# Reading substitutions in a minibinder against a DUF4864 protein

The target, a DUF4864 domain-containing protein from Alphaproteobacteria: MRVRFIWALLGSLLFAGPALAQAAMPSEAVQEKLIKTCILTLNDANLTGNYSVLHAKLAKPFRTQFAPDKLKAGFKGFAAQQIDLSVVAIKTPVASTPAKIDDRGVLQLRGYFDTQPSRVLYELDFLVSEEEWKPLSINVKVRPASEK

The starting minibinder, 94 residues long: MSKDDLFGGNKVVSAFMTPILGGKFMLLSVAEKKNGKGFELYFADEEEYKKLSDEQKQIILDLAKEILISDKSMEEIRESENFKKAVKVVNSIQ

Structure prediction before any mutation:
Amino acid sequence: MRVRFIWALLGSLLFAGPALAQAAMPSEAVQEKLIKTCILTLNDANLTGNYSVLHAKLAKPFRTQFAPDKLKAGFKGFAAQQIDLSVVAIKTPVASTPAKIDDRGVLQLRGYFDTQPSRVLYELDFLVSEEEWKPLSINVKVRPASEK
Amino acid sequence: MSKDDLFGGNKVVSAFMTPILGGKFMLLSVAEKKNGKGFELYFADEEEYKKLSDEQKQIILDLAKEILISDKSMEEIRESENFKKAVKVVNSIQ
Repeated sequence: MRVRFIWALLGSLLFAGPALAQAAMPSEAVQEKLIKTCILTLNDANLTGNYSVLHAKLAKPFRTQFAPDKLKAGFKGFAAQQIDLSVVAIKTPVASTPAKIDDRGVLQLRGYFDTQPSRVLYELDFLVSEEEWKPLSINVKVRPASEK
Repeated sequence: MSKDDLFGGNKVVSAFMTPILGGKFMLLSVAEKKNGKGFELYFADEEEYKKLSDEQKQIILDLAKEILISDKSMEEIRESENFKKAVKVVNSIQ
């Protein structure tokens, strides 16, 4: 019991690793920076056809799976529609839900930019990778401002 | 005339990149066609997509439609039947 209690306590602390290693919630200013940097880096890749910078900025698990050419193929919908998201640089994002760090240490940022004639909606996940918050999930949608 | 913030902003387009069960990532984008009838799917693993059966391609297309058209959040999409089916297809790609 005593040894099992010690192991269970230590094991719980050690094997709750994401929670024990969880980074502090970044400030709202840092959250805005993360959102804009992610979207603008993607936008630059879509406009130039060069995905090497976006690739270098991804969280390591994502970066190792997709070479720049696969990023280009996968994000082609924005380039094919000639979408330019550069306006997000001068807009303030509107959070749709509070920023959240889950049990895996994933920072979840959800919101939109109130742009015209369509909104830019974002659902972005970040993981601390190589000591920085880096994109782990990128969901970006452009749709008419009149939709929910 | 009002000032538009977005060049091409009348279009409906979504990109969806996310980790999936099995340790892989899903990456696709989908856009409404210019005529407003139908949409185009862009998949990161283009060559592997071409090798999929018609049934498997339809599974990916059904997910892409849900992502583009529905009001569902990323969390709701991840719980959808279409997403679960698509994960199995993506995990079968080598």

The binder's first strand pairs with the target strand spanning Ile138 to Val142, while side chains from its first two strands cover target Phe62, Phe66, Leu71, Phe75 and Phe78. Its N-terminal loop lies against target Asp84, Lys91 and Gln116, and its third helix meets target Arg110, Glu123 and Asp125.

All structures and binding outcomes here are computational estimates, and none has been measured. Each design is compared with its parent, the best design so far, and only improvements are carried forward.

## 1. Arg78 to Tyr

True or false: changing binder Arg78 to Tyr boosts affinity.

False; predicted affinity stays level. In the third helix, arginine forms a salt bridge with target Asp125 and a hydrogen bond with Ser137. Tyrosine only grazes that serine, so both bonds appear dispensable.

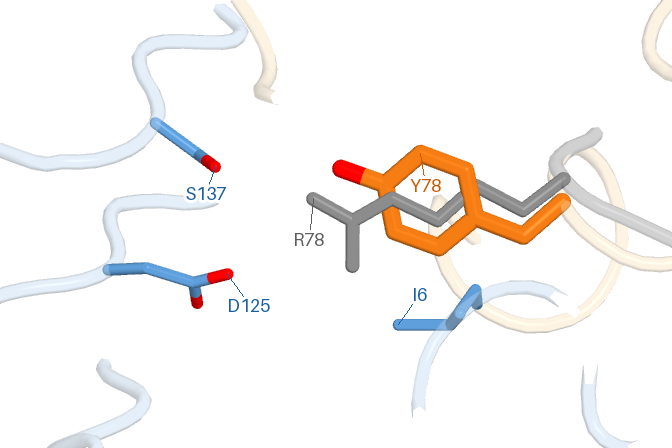
Arg78 to Tyr near target Asp125 and Ser137, with the old side chain gray, the new one orange and target residues blue. Only one of the repeated predictions is pictured each time, with dashes for its possible hydrogen bonds; some don't hold up in repeat predictions, and the text doesn't count them.

## 2. Gly8 to Glu, Lys11 to Leu, Ala15 to Arg

A colleague expects Gly8 to Glu, Lys11 to Leu and Ala15 to Arg together to weaken binding. Does the prediction agree?

Yes, by a wide margin. In the first strand, Ala15 sits against target Phe75 and Phe78 and pairs with the Val140 backbone. Arginine loses these contacts and lies near the like-charged target Lys141, and the binder shifts position. In the loop, Glu8 finds no steady partner, and residue 11 moves from target Gln81 to Val142 and Arg143. Bulk and charge at a snug hydrophobic position are plausible culprits, though no substitution is isolated.

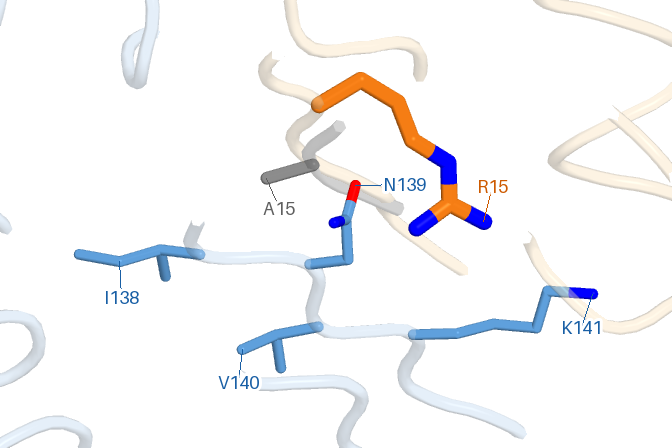
Ala15 to Arg near target Ile138 through Lys141, with the old binder laid onto the new pose.

## 3. Phe43 to Gln

A quick check on Phe43 to Gln: gain, loss or wash?

A predicted wash. Either residue in the binder's third strand only brushes target Ala73 and Gly74, so the ring probably adds little to the interface.

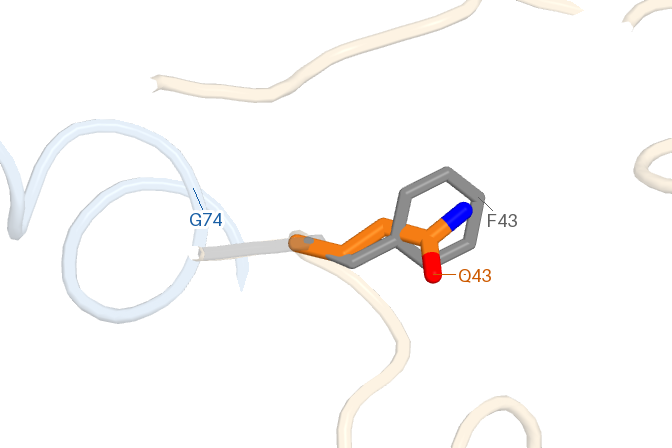
Phe43 to Gln beside target Gly74.

## 4. Asp4 to Leu

How does Asp4 to Leu look for binding?

Unremarkable, with computed binding about the same. Asp4 rests against target Pro117, whereas leucine makes no lasting contact. The binder's loop also loses hydrogen bonds to target Asp84, Gln116 and Ser118, suggesting that it can rearrange at little cost.

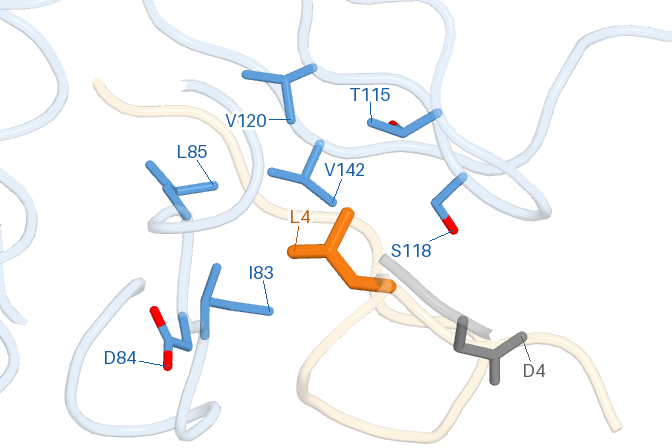
Asp4 to Leu with target Asp84, Leu85, Thr115 and Ser118, the old binder overlaid on the new pose.

## 5. Asp45 to Thr

Would Asp45 to Thr tighten or loosen the grip on the target?

Neither, in the model. This loop residue trades a salt bridge with target Lys70 for a glancing contact with Phe66. Surface salt bridges compete with water and often contribute little, which may apply here.

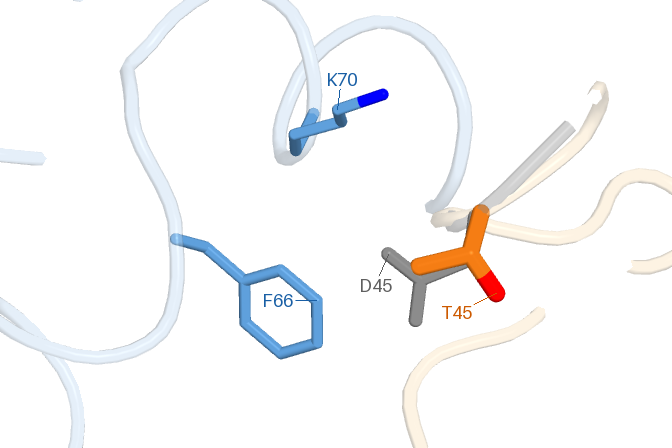
Asp45 to Thr near target Phe66 and Lys70.

## 6. Phe43 to Ile, Ile69 to Val, Glu75 to Leu

Suppose Phe43 to Ile, Ile69 to Val and Glu75 to Leu are introduced together. What happens to binding?

Little change is predicted. Position 43 stays marginal, and position 69, in the second helix, loses its backbone hydrogen bond to target Arg143. In the third helix, Leu75 gives up a salt bridge with target Arg110 but also removes a negative charge near Glu123, effects that may offset each other.

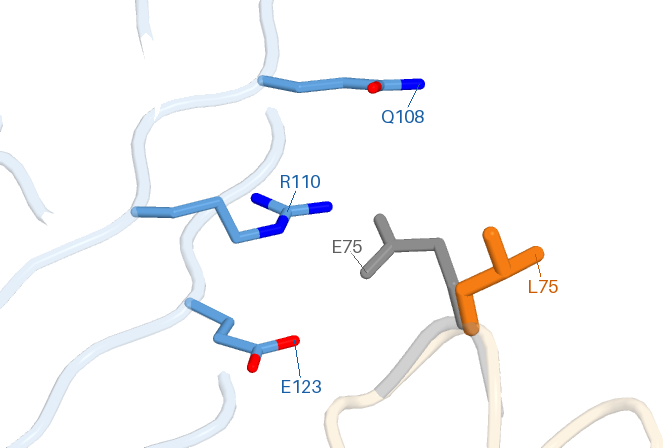
Glu75 to Leu near target Gln108, Arg110 and Glu123.

## 7. Phe43 to His

True or false: Phe43 to His raises affinity.

False; predicted affinity goes down. Histidine skims target Ala73 and Gly74 just as phenylalanine, glutamine and isoleucine do, so local contacts do not explain the drop. The binder's N-terminal loop loses contacts with target Lys91, Gln116 and Pro117, but their part in the result is unclear.

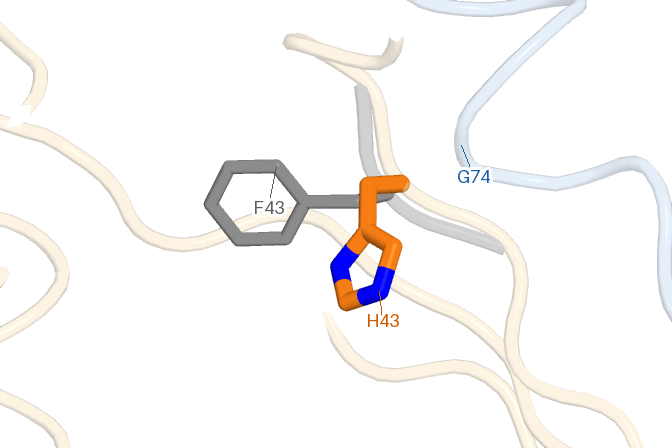
Phe43 to His beside target Gly74.

## 8. Val13 to Asp, Glu32 to Asp, Glu46 to Gln

Is it true, as a colleague thinks, that combining Val13 to Asp, Glu32 to Asp and Glu46 to Gln gives poorer binding than the parent?

Yes, predicted binding is far poorer, and the binder cannot be placed reliably. In the parent, first-strand Val13 nestles among target Gly77, Phe78, Ile83 and Val142 and pairs with the Val142 backbone. Glu32 only grazes target Gln81, and Glu46 leans on target Ala73. Burying a charge at position 13 is the likeliest cause, although it is not tested alone.

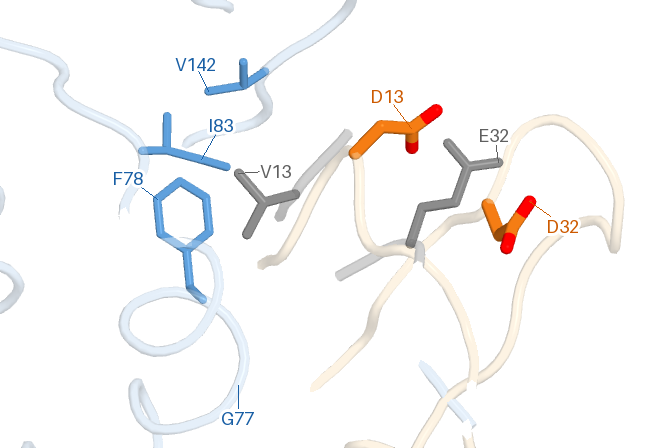
Val13 to Asp and Glu32 to Asp, with target Gly77, Phe78, Ile83 and Val142.

## 9. Glu46 to Arg

Gain, loss or wash for Glu46 to Arg?

A wash, as computed. This first-helix position loses its contact with target Ala73, and arginine finds no replacement. Tolerance of a charge reversal suggests a peripheral role.

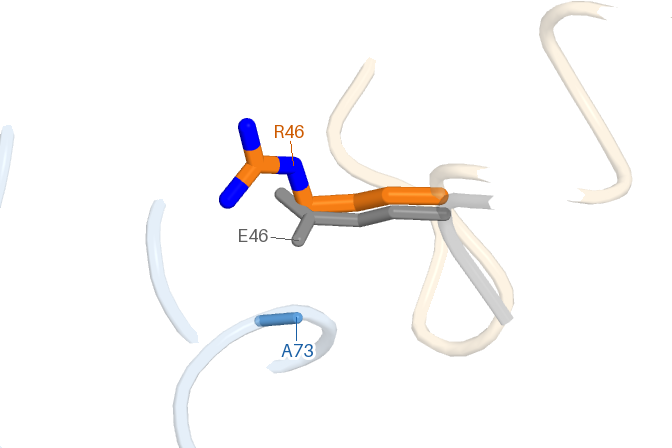
Glu46 to Arg near target Ala73.

## 10. Met17 to Phe, Phe25 to Met, Ile69 to Asn

How do Met17 to Phe, Phe25 to Met and Ile69 to Asn look together?

Modelled binding is essentially unchanged. Phe17 keeps the strand pairing with target Ile138, leaves Phe62 and reaches Leu58, Phe66 and Leu71. Met25 retains target Phe62 and Phe66 but releases Pro61 and Gln65, while Asn69 loses the bond to target Arg143. Gains and losses may balance, with the patch still under hydrophobic cover.

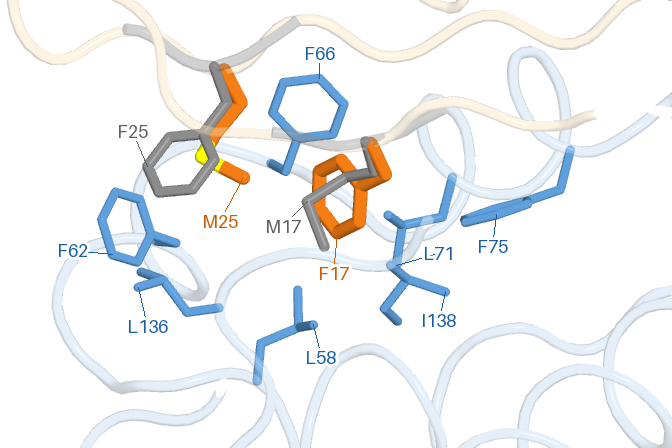
Met17 to Phe and Phe25 to Met among target Leu58, Phe62, Phe66, Leu71, Phe75 and Ile138.

## 11. Leu68 to Glu

Would Leu68 to Glu tighten or loosen the binder's hold?

Neither is expected. Leucine, in the second helix, lightly touches target Lys141 and Arg143. Glutamate gains a salt bridge and a backbone hydrogen bond with that arginine, but binder Ser70 loses its own bond to it, so the arginine may largely be exchanging partners.

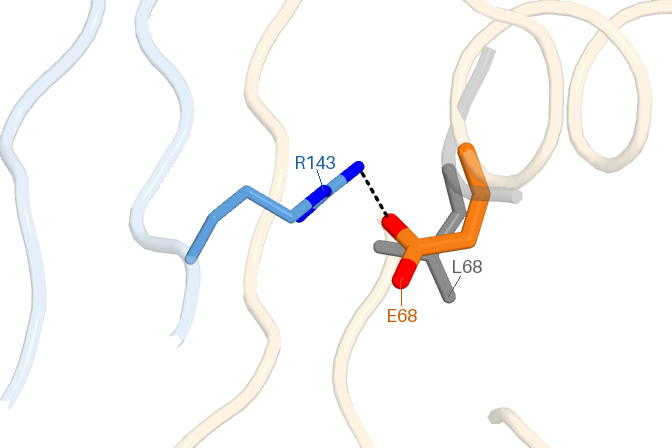
Leu68 to Glu beside target Arg143.

## 12. Asp4 to Ser

Suppose the binder carries Asp4 to Ser. What becomes of its binding?

Very little changes in the prediction. Serine loses the contact with target Pro117, and binder Leu6 loses contacts with target Leu85, Gln116 and Val120. Again the loop seems adaptable.

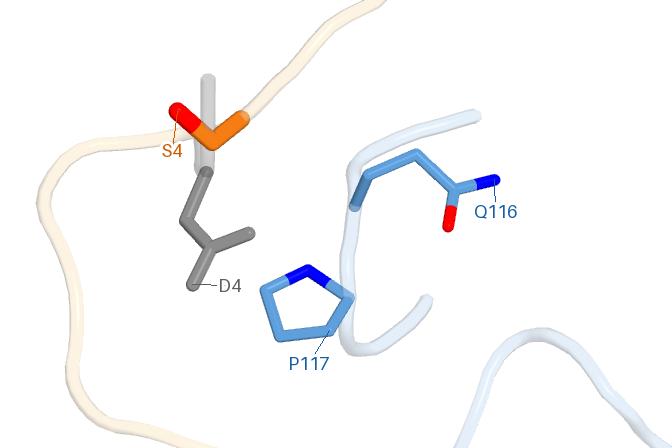
Asp4 to Ser near target Gln116 and Pro117.

## 13. Phe7 to Asp

True or false: Phe7 to Asp increases affinity.

True; predicted affinity goes up, and this design becomes the parent. Both residues lie against target Asp84 and pair with its backbone. Aspartate adds a like charge there, so the direct contacts do not explain the gain. Nearby, binder Asp4 takes over from Asp5 the salt bridge to target Lys91 and the backbone bond to Gln116. A small polar residue may let the loop settle more favorably.

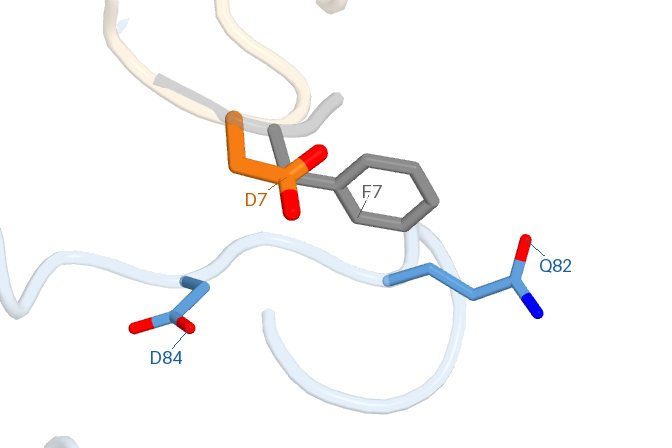
Phe7 to Asp near target Gln82 and Asp84.

## 14. Asp4 to Tyr, Leu27 to Phe, Arg78 to Ile

A colleague thinks that adding Asp4 to Tyr, Leu27 to Phe and Arg78 to Ile weakens the new parent's binding. Is that so?

No, it is predicted to bind more strongly, and all three join Asp7 in the parent. In the second strand, Phe27 meets the same target residues as leucine: Phe66, Leu71, Gly74 and Phe75. Its larger ring may fill this aromatic patch better. Tyr4 lies against target Pro117, binder Asp5 regains the salt bridge to target Lys91, and Ile78 gives up the bonds to target Asp125 and Ser137. No single substitution can be credited.

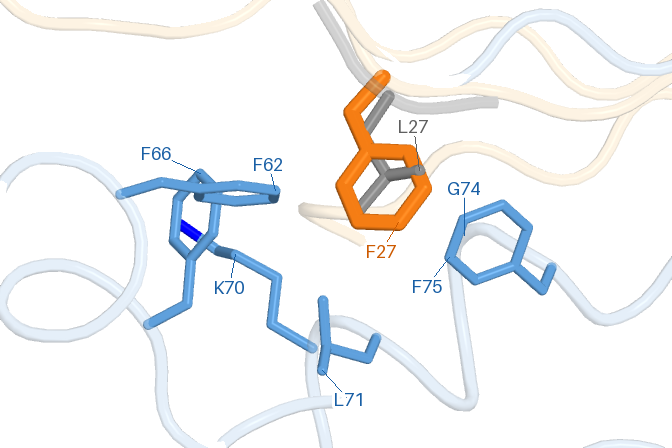
Leu27 to Phe among target Phe62, Phe66, Leu71, Gly74 and Phe75.

## 15. Phe25 to Ile

A quick check on Phe25 to Ile: gain, loss or wash?

A computed wash, so the parent stays. Isoleucine keeps this second-strand position against target Phe62 and Phe66, though it loses Gln65. An aliphatic side chain seems sufficient.

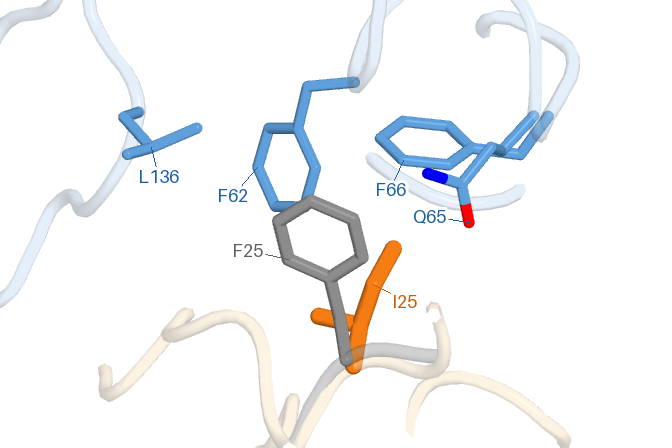
Phe25 to Ile near target Phe62, Gln65, Phe66 and Leu136.

## What this target wants from a binder

The best design carries Asp4 to Tyr, Phe7 to Asp, Leu27 to Phe and Arg78 to Ile, and its interface is predicted with confidence.

Its sequence: MSKYDLDGGNKVVSAFMTPILGGKFMFLSVAEKKNGKGFELYFADEEEYKKLSDEQKQIILDLAKEILISDKSMEEIIESENFKKAVKVVNSIQ

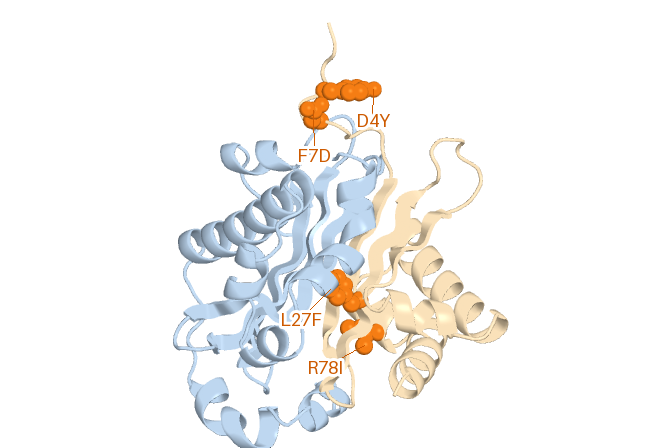
The final complex, with the target pale blue, the binder pale orange and the substituted side chains as orange spheres.

The predictions favor a binder that pairs its backbone with the target strand through positions 13, 15 and 17 and covers the neighboring phenylalanines. That suggests a compact hydrophobic residue at 13, a small one at 15 and larger hydrophobic ones at 17, 25 and 27. Position 25 need not be aromatic, and Phe27 is supported only alongside Tyr4 and Ile78.

In the binder's N-terminal loop, Asp5 and Leu6 make extensive contacts, position 4 accepts varied side chains, and aspartate is favored over phenylalanine at 7. Individual salt bridges from positions 45, 68, 75 and 78 appear to matter little. The predictions argue against histidine at 43 and, by inference from combined substitutions, against charged residues at 13 and 15.